Biochemist: Which surface does this nanobody cover? Its target is a heavy-metal-associated domain-containing protein from a Candidatus Woesearchaeota archaeon.

Target: MTTTTTINVQGMHCQSCEALLTDVLCELPGVKAAKVSLKAKAAQVEFDASEVSEKTLRAAIEAEGYTTN

Starting nanobody: DVQLQESGGGLVQAGGSLRLSCAASGSIDDLHIVGWWRQAPGKEREFVARIRNRTNILLADSVKGRFTISIDSAENTLALQMNRLKPEDTAVYYCFAIDRNVYWGQGTQVTVSS

The two are predicted to dock like this:
Amino acid sequence: MTTTTTINVQGMHCQSCEALLTDVLCELPGVKAAKVSLKAKAAQVEFDASEVSEKTLRAAIEAEGYTTN
Amino acid sequence: DVQLQESGGGLVQAGGSLRLSCAASGSIDDLHIVGWWRQAPGKEREFVARIRNRTNILLADSVKGRFTISIDSAENTLALQMNRLKPEDTAVYYCFAIDRNVYWGQGTQVTVSS
Repeated sequence: MTTTTTINVQGMHCQSCEALLTDVLCELPGVKAAKVSLKAKAAQVEFDASEVSEKTLRAAIEAEGYTTN
Repeated sequence: DVQLQESGGGLVQAGGSLRLSCAASGSIDDLHIVGWWRQAPGKEREFVARIRNRTNILLADSVKGRFTISIDSAENTLALQMNRLKPEDTAVYYCFAIDRNVYWGQGTQVTVSS
């Protein structure tokens, strides 16, 4: 079953940050798609909750030096 | 499940150096992201450094030029070399890893005296 969540992300400063964070999230097992928006200060992630949790998604974002809500 | 254990913490004078190590129960080369966070008394946890895909290094601005992060595949450990330490670096340092799950160590205390 695919789940979608929106995670608030603070600390992104440039448009290349969107592409890099999208790649990081999509590399995680169980992530189907990610849409990262600098303007919205958020990452919208579609994932299989049986393979990856929102906790892991937030940890990956924070490991890029950003803060999540 | 991966278990992480930090070592190398201690008391050091400002300007000194300290090397932290993190031992992993599984192969550290199989972990997607490995790194270090720290938490000073009364503050939120602060990102320090991480390695992604074994080679892609990111350091927090506050430690660039002073800290180096590396993987020792032979010892199966993650290392944080901390040079030119400041009192502001005083914190509990935590090793972390991310793959399907997020894993944390128990932390090691680093104290920098003036």

Structural biologist: It covers two helices and their adjoining loops. The target offers a nonpolar patch of Val24, Leu28, Pro29, Ala59, Ala60 and Ala63, bordered by acidic Glu27, Glu62 and Glu64. Numbering is sequential along each chain, without an antibody scheme. The structures and binding changes are computed, reflecting how a model judges each variant's interface, and are not measured.

Biochemist: What do L58T in CDR2 and I98L, D99S and R100W in CDR3 do together?

Structural biologist: They are predicted to diminish binding sharply. In the starting nanobody, Leu58 rests against the target's Glu64, Ile98 against Ala59 and Arg100 against Pro29. The variant cannot be placed reliably, so no single substitution can be blamed.

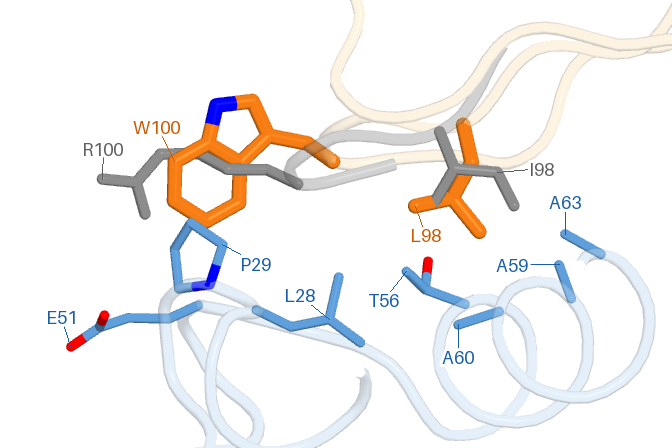
I98L and R100W near target Pro29, Thr56 and Ala59, with old side chains gray, new ones orange and target residues blue. In every panel, a dashed line is a polar contact in that particular model; the description keeps to bonds found in a majority of the models.

Biochemist: And D99L alone?

Structural biologist: It is predicted to be neutral. Aspartate and leucine both just graze the target's Leu28, Pro29 and Thr56, which may be why the charge matters little. The starting design remains the current lead.

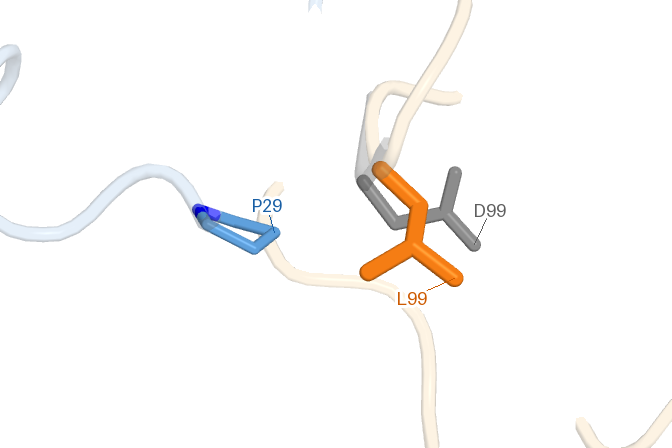
D99L beside target Pro29.

Biochemist: What about R52K in CDR2?

Structural biologist: Predicted affinity is lower. Arg52 lies against the target's Val24 and forms a salt bridge with Glu27, while the lysine variant has no dependable placement. Charge alone seems insufficient, perhaps because arginine's flat guanidinium reaches further and offers more hydrogen bonds.

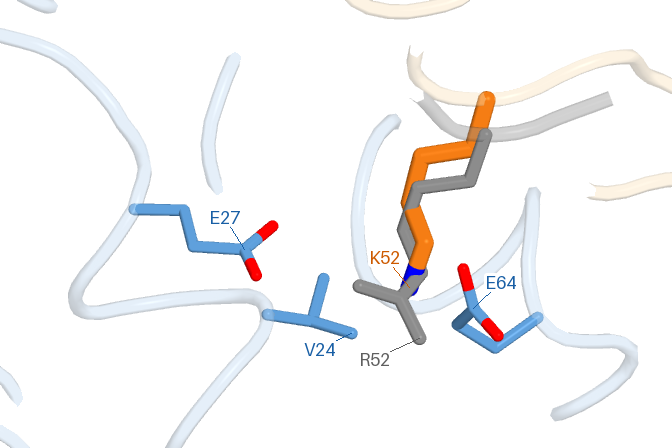
R52K with target Val24, Glu27 and Glu64.

Biochemist: How does a step with H32Y, N53R, L58K and V102S fare?

Structural biologist: It is predicted to be deleterious. In the current lead, CDR1's His32 touches the target's Glu27 and Leu28, Asn53 hydrogen-bonds to Glu27, Leu58 meets Glu64, and Val102 lies on Lys55 and Ala59. With all four changed, the binding geometry is uncertain and the cause unresolved.

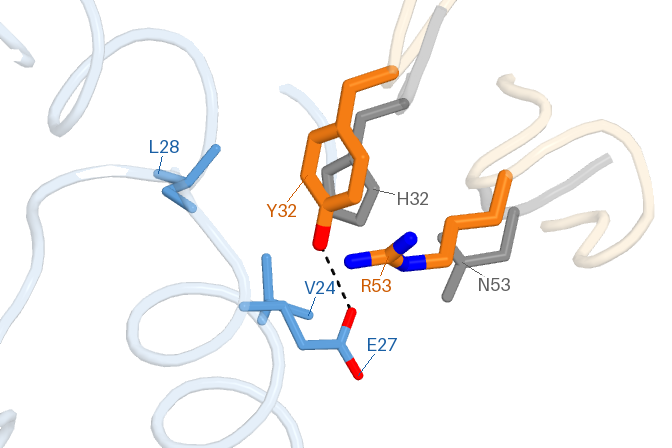
H32Y and N53R near target Val24, Glu27 and Leu28.

Biochemist: Suppose we combine H32N, R54G, D99S and R100S.

Structural biologist: That is predicted to boost binding, and all four enter the current lead. Asn32 keeps the contact with target Leu28 and adds a hydrogen bond to Glu27's backbone. Ser100, like arginine, touches Pro29 and bonds through its own backbone to Thr56, so a long side chain seems unnecessary. Position 54 stays off the target, 99 stays marginal, and Ile98 gains contact with Ala60. The new hydrogen bond may help, but nothing isolates it.

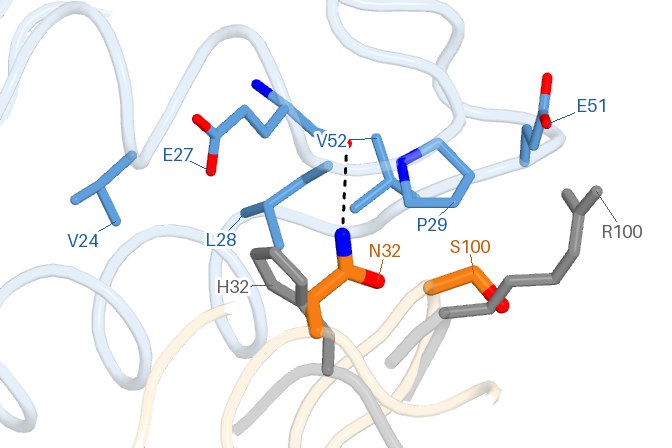
R100S and H32N with target Glu27, Leu28, Pro29 and Glu51.

Biochemist: What happens with N56D in the nanobody's CDR2?

Structural biologist: Predicted affinity is higher, so Asp56 is carried forward. Asn56 has no lasting target contact, and aspartate only brushes Leu20. Meanwhile, the nanobody's Trp37 loses contact with Glu62, and its Arg50 with Ala63. These contacts don't explain the gain.

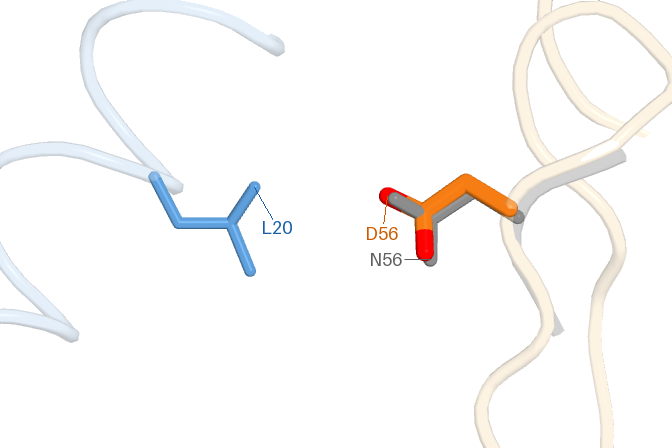
N56D near target Leu20.

Biochemist: And R50Y, also in CDR2?

Structural biologist: It is predicted to be severely damaging. Arg50 forms a salt bridge with the target's Glu64, which uncharged tyrosine cannot replace. That loss probably matters, although the variant's position on the target is unresolved.

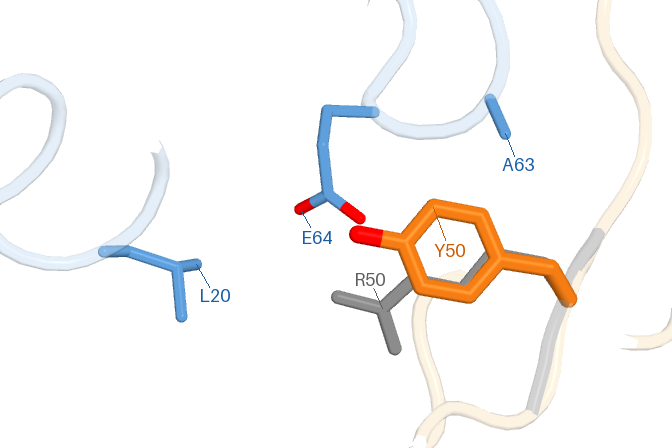
R50Y, laid onto the earlier design's pose, with target Leu20, Ala63 and Glu64.

Biochemist: What comes of R52A, D56E, S100T and V102A?

Structural biologist: Predicted affinity is far lower. Ala52 loses the salt bridge to target Glu27 and hardly reaches Val24. Ala102 gives up Lys55 and only skims Thr56 and Ala59. Glu56 makes no lasting contact, Thr100 preserves serine's contacts, and Trp37 regains target Glu62. The two alanines are the likeliest causes, since both leave target surface uncovered.

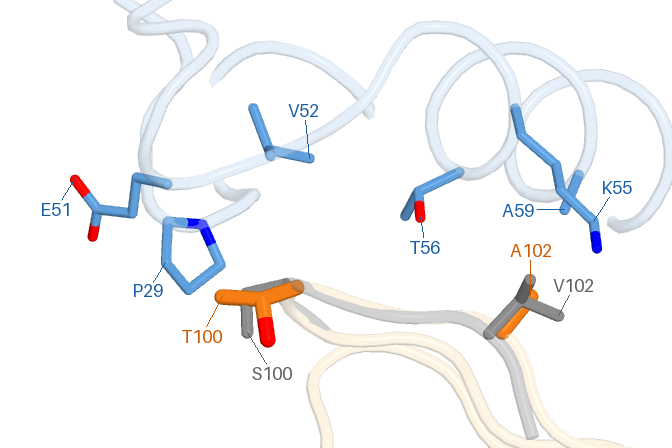
S100T and V102A near target Pro29, Lys55, Thr56 and Ala59.

Biochemist: What does S100G do by itself?

Structural biologist: It is predicted to diminish binding. Glycine keeps the backbone hydrogen bond to the target's Thr56 but loses the contact with Pro29. Even a small side chain seems useful here, and glycine may also loosen CDR3.

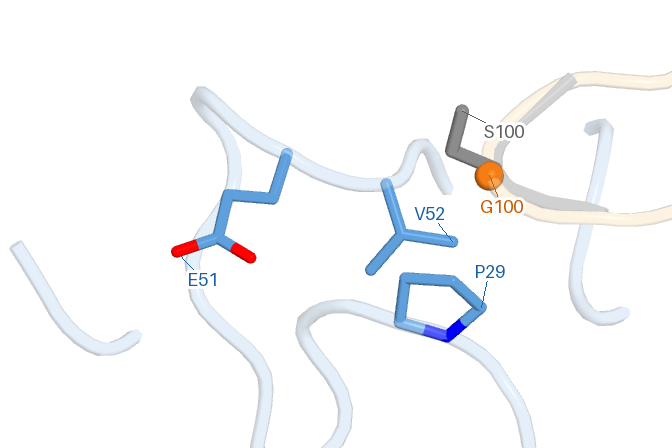
S100G with target Pro29, Glu51 and Val52.

Biochemist: How about L31F in CDR1 with L58K?

Structural biologist: The pair is predicted to be beneficial, and both join the current lead. Lys58 lies against the target's Glu64, as leucine does, and adds a hydrogen bond to its backbone. Lysine suits this acidic edge, offering a nonpolar stem and a positive tip. Neither residue at 31 contacts the target steadily, though an indirect effect remains possible.

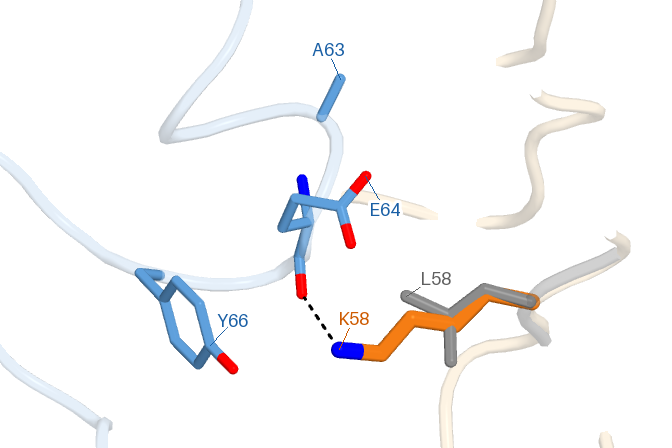
L58K beside target Ala63, Glu64 and Tyr66.

Biochemist: And K58L with S100R, restoring two original residues?

Structural biologist: Predicted affinity is lower. Leu58 still touches the target's Glu64 but loses the hydrogen bond. Arg100 keeps serine's contacts and adds a salt bridge to target Glu51, yet the pair still falls short. That fits a contribution from Lys58, without separating the two substitutions.

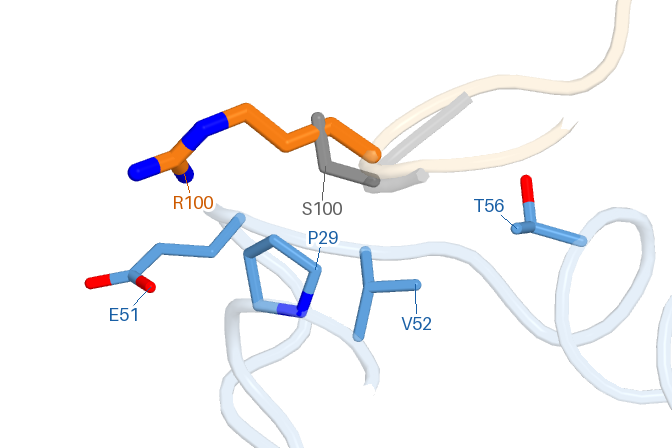
S100R with target Pro29, Glu51 and Thr56.

Biochemist: What about a step with N32G, R50G, K58M and S100Y?

Structural biologist: It is predicted to be strongly deleterious. No trustworthy complex emerges, but the substitutions remove the side chains that bond to the target's Glu27 backbone and to Glu64. They also put a bulky ring at the position facing Pro29. Any of these could contribute.

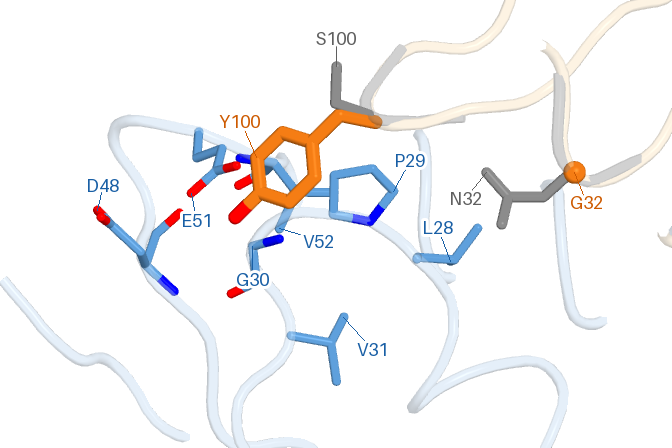
S100Y and N32G, laid onto the earlier design's pose, near target Leu28, Pro29 and Glu51.

Biochemist: How do D56H, I98F, S99L and S100T turn out?

Structural biologist: Predicted affinity is much lower, and the placement is unclear. Leucine at 99 is tolerated in an earlier design, and threonine at 100 can preserve serine's contacts. Suspicion therefore falls on losing Asp56, or on Phe98 crowding the target's Ala59 where isoleucine fits.

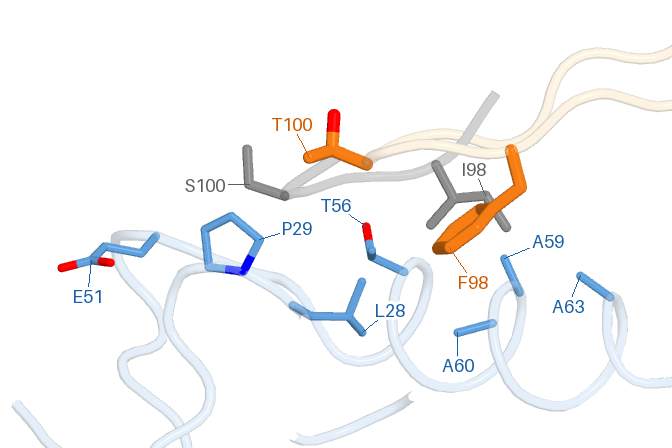
I98F and S100T near target Pro29, Thr56, Ala59 and Ala60.

Biochemist: And R50H, F96V, S99F and V102I?

Structural biologist: Together they are predicted to diminish binding greatly. Histidine is shorter than arginine and mostly uncharged, a poor partner for the target's Glu64. Valine shrinks the side chain covering Ala63, while the other two substitutions add bulk near Pro29 and Ala59. Without a reliable structure, these remain possibilities.

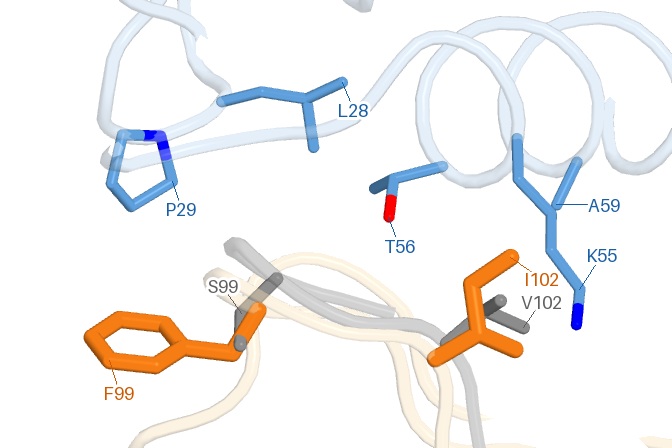
V102I and S99F with target Pro29, Lys55, Thr56 and Ala59.

Biochemist: What follows from I33V in CDR1 with R50I?

Structural biologist: They are predicted to be highly damaging. Val33 loses the target's Ala60 and only just reaches Ala63. Ile50 touches Ala63 and Glu64 but cannot form the salt bridge. The nanobody's Arg52 shifts to pair with Glu64 and touch Leu20, abandoning Val24 and Glu27. One arginine apparently cannot serve both glutamates.

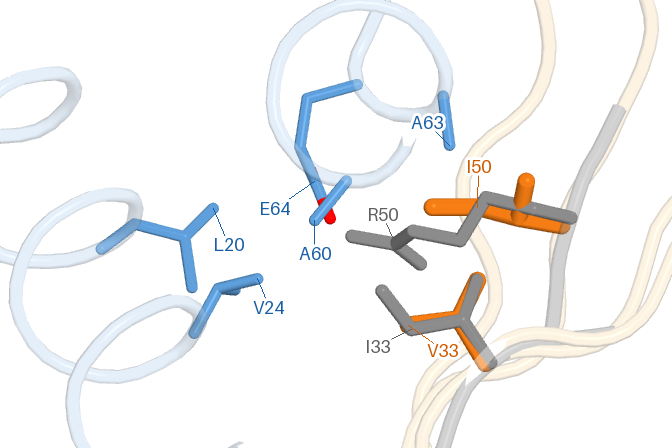
R50I and I33V with target Val24, Ala60, Ala63 and Glu64.

Biochemist: What about I33F with S100N?

Structural biologist: Predicted affinity is far lower. Phe33 meets the target's Val24 and Leu28 instead of Ala60. Asn100 retains serine's contacts and adds a hydrogen bond to Glu51's backbone. The ring may fit poorly between the helices, though asparagine cannot be cleared.

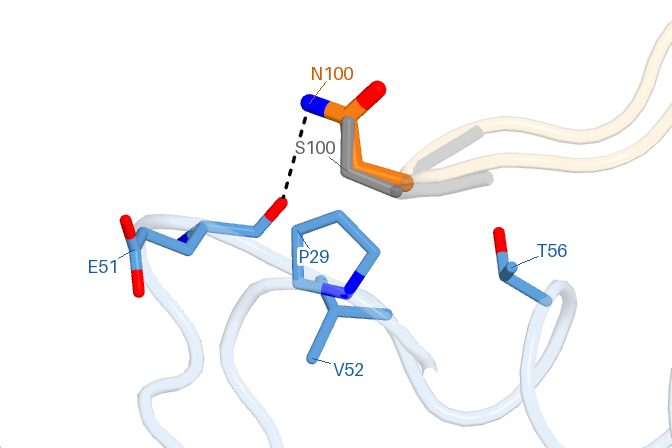
S100N near target Pro29, Glu51 and Thr56.

Biochemist: And N101H in CDR3?

Structural biologist: It is predicted to be tolerated, with no clear gain, so the current lead keeps Asn101. Both side chains merely graze the target's Thr56, consistent with a peripheral position.

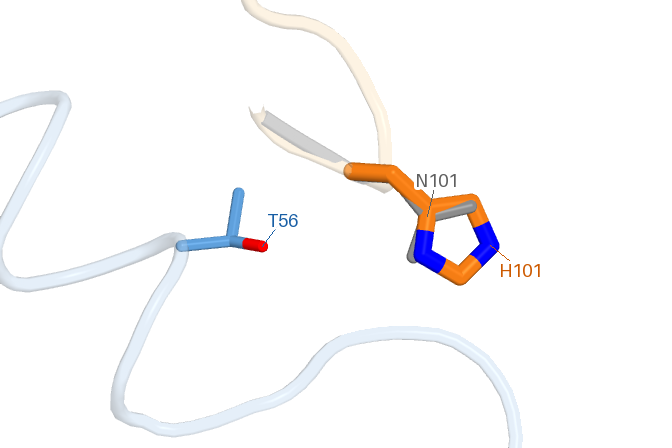
N101H beside target Thr56.

Biochemist: Which design comes out best overall?

Structural biologist: The one carrying L31F, H32N, R54G, N56D, L58K, D99S and R100S. Its predicted affinity is far higher than the starting nanobody's, and its interface is modelled with moderate confidence.

Final nanobody: DVQLQESGGGLVQAGGSLRLSCAASGSIDDFNIVGWWRQAPGKEREFVARIRNGTDIKLADSVKGRFTISIDSAENTLALQMNRLKPEDTAVYYCFAISSNVYWGQGTQVTVSS

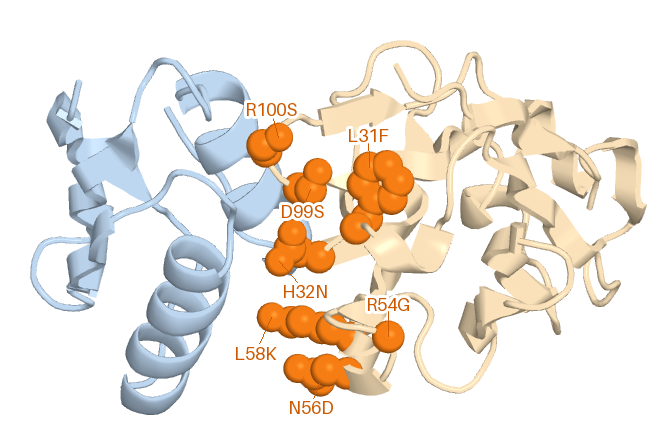
The whole final complex, with the target pale blue, the nanobody pale orange and side chains that differ from the start as orange spheres.

Biochemist: So what does this target want from a binder?

Structural biologist: The predictions favor positive and polar side chains around its acidic rim. On the nanobody, Arg50 and Lys58 engage the target's Glu64, while Arg52, Asn53 and Asn32 engage Glu27. Framework Arg45 also pairs with Glu62 in the final model.

Across the target's Ala59, Ala60 and Ala63, the favored design places nonpolar Ile33, Phe47, Phe96, Ile98 and Val102. Ser100 touches target Pro29 while its backbone bonds to Thr56. Asp56 is favored for unclear reasons, and positions 99 and 101 tolerate the single substitutions tried.

The predictions argue against replacing Arg50 or Arg52, even with lysine at 52, and against glycine at 100. Resizing the nonpolar side chains also looks risky, although that evidence comes only from combined substitutions.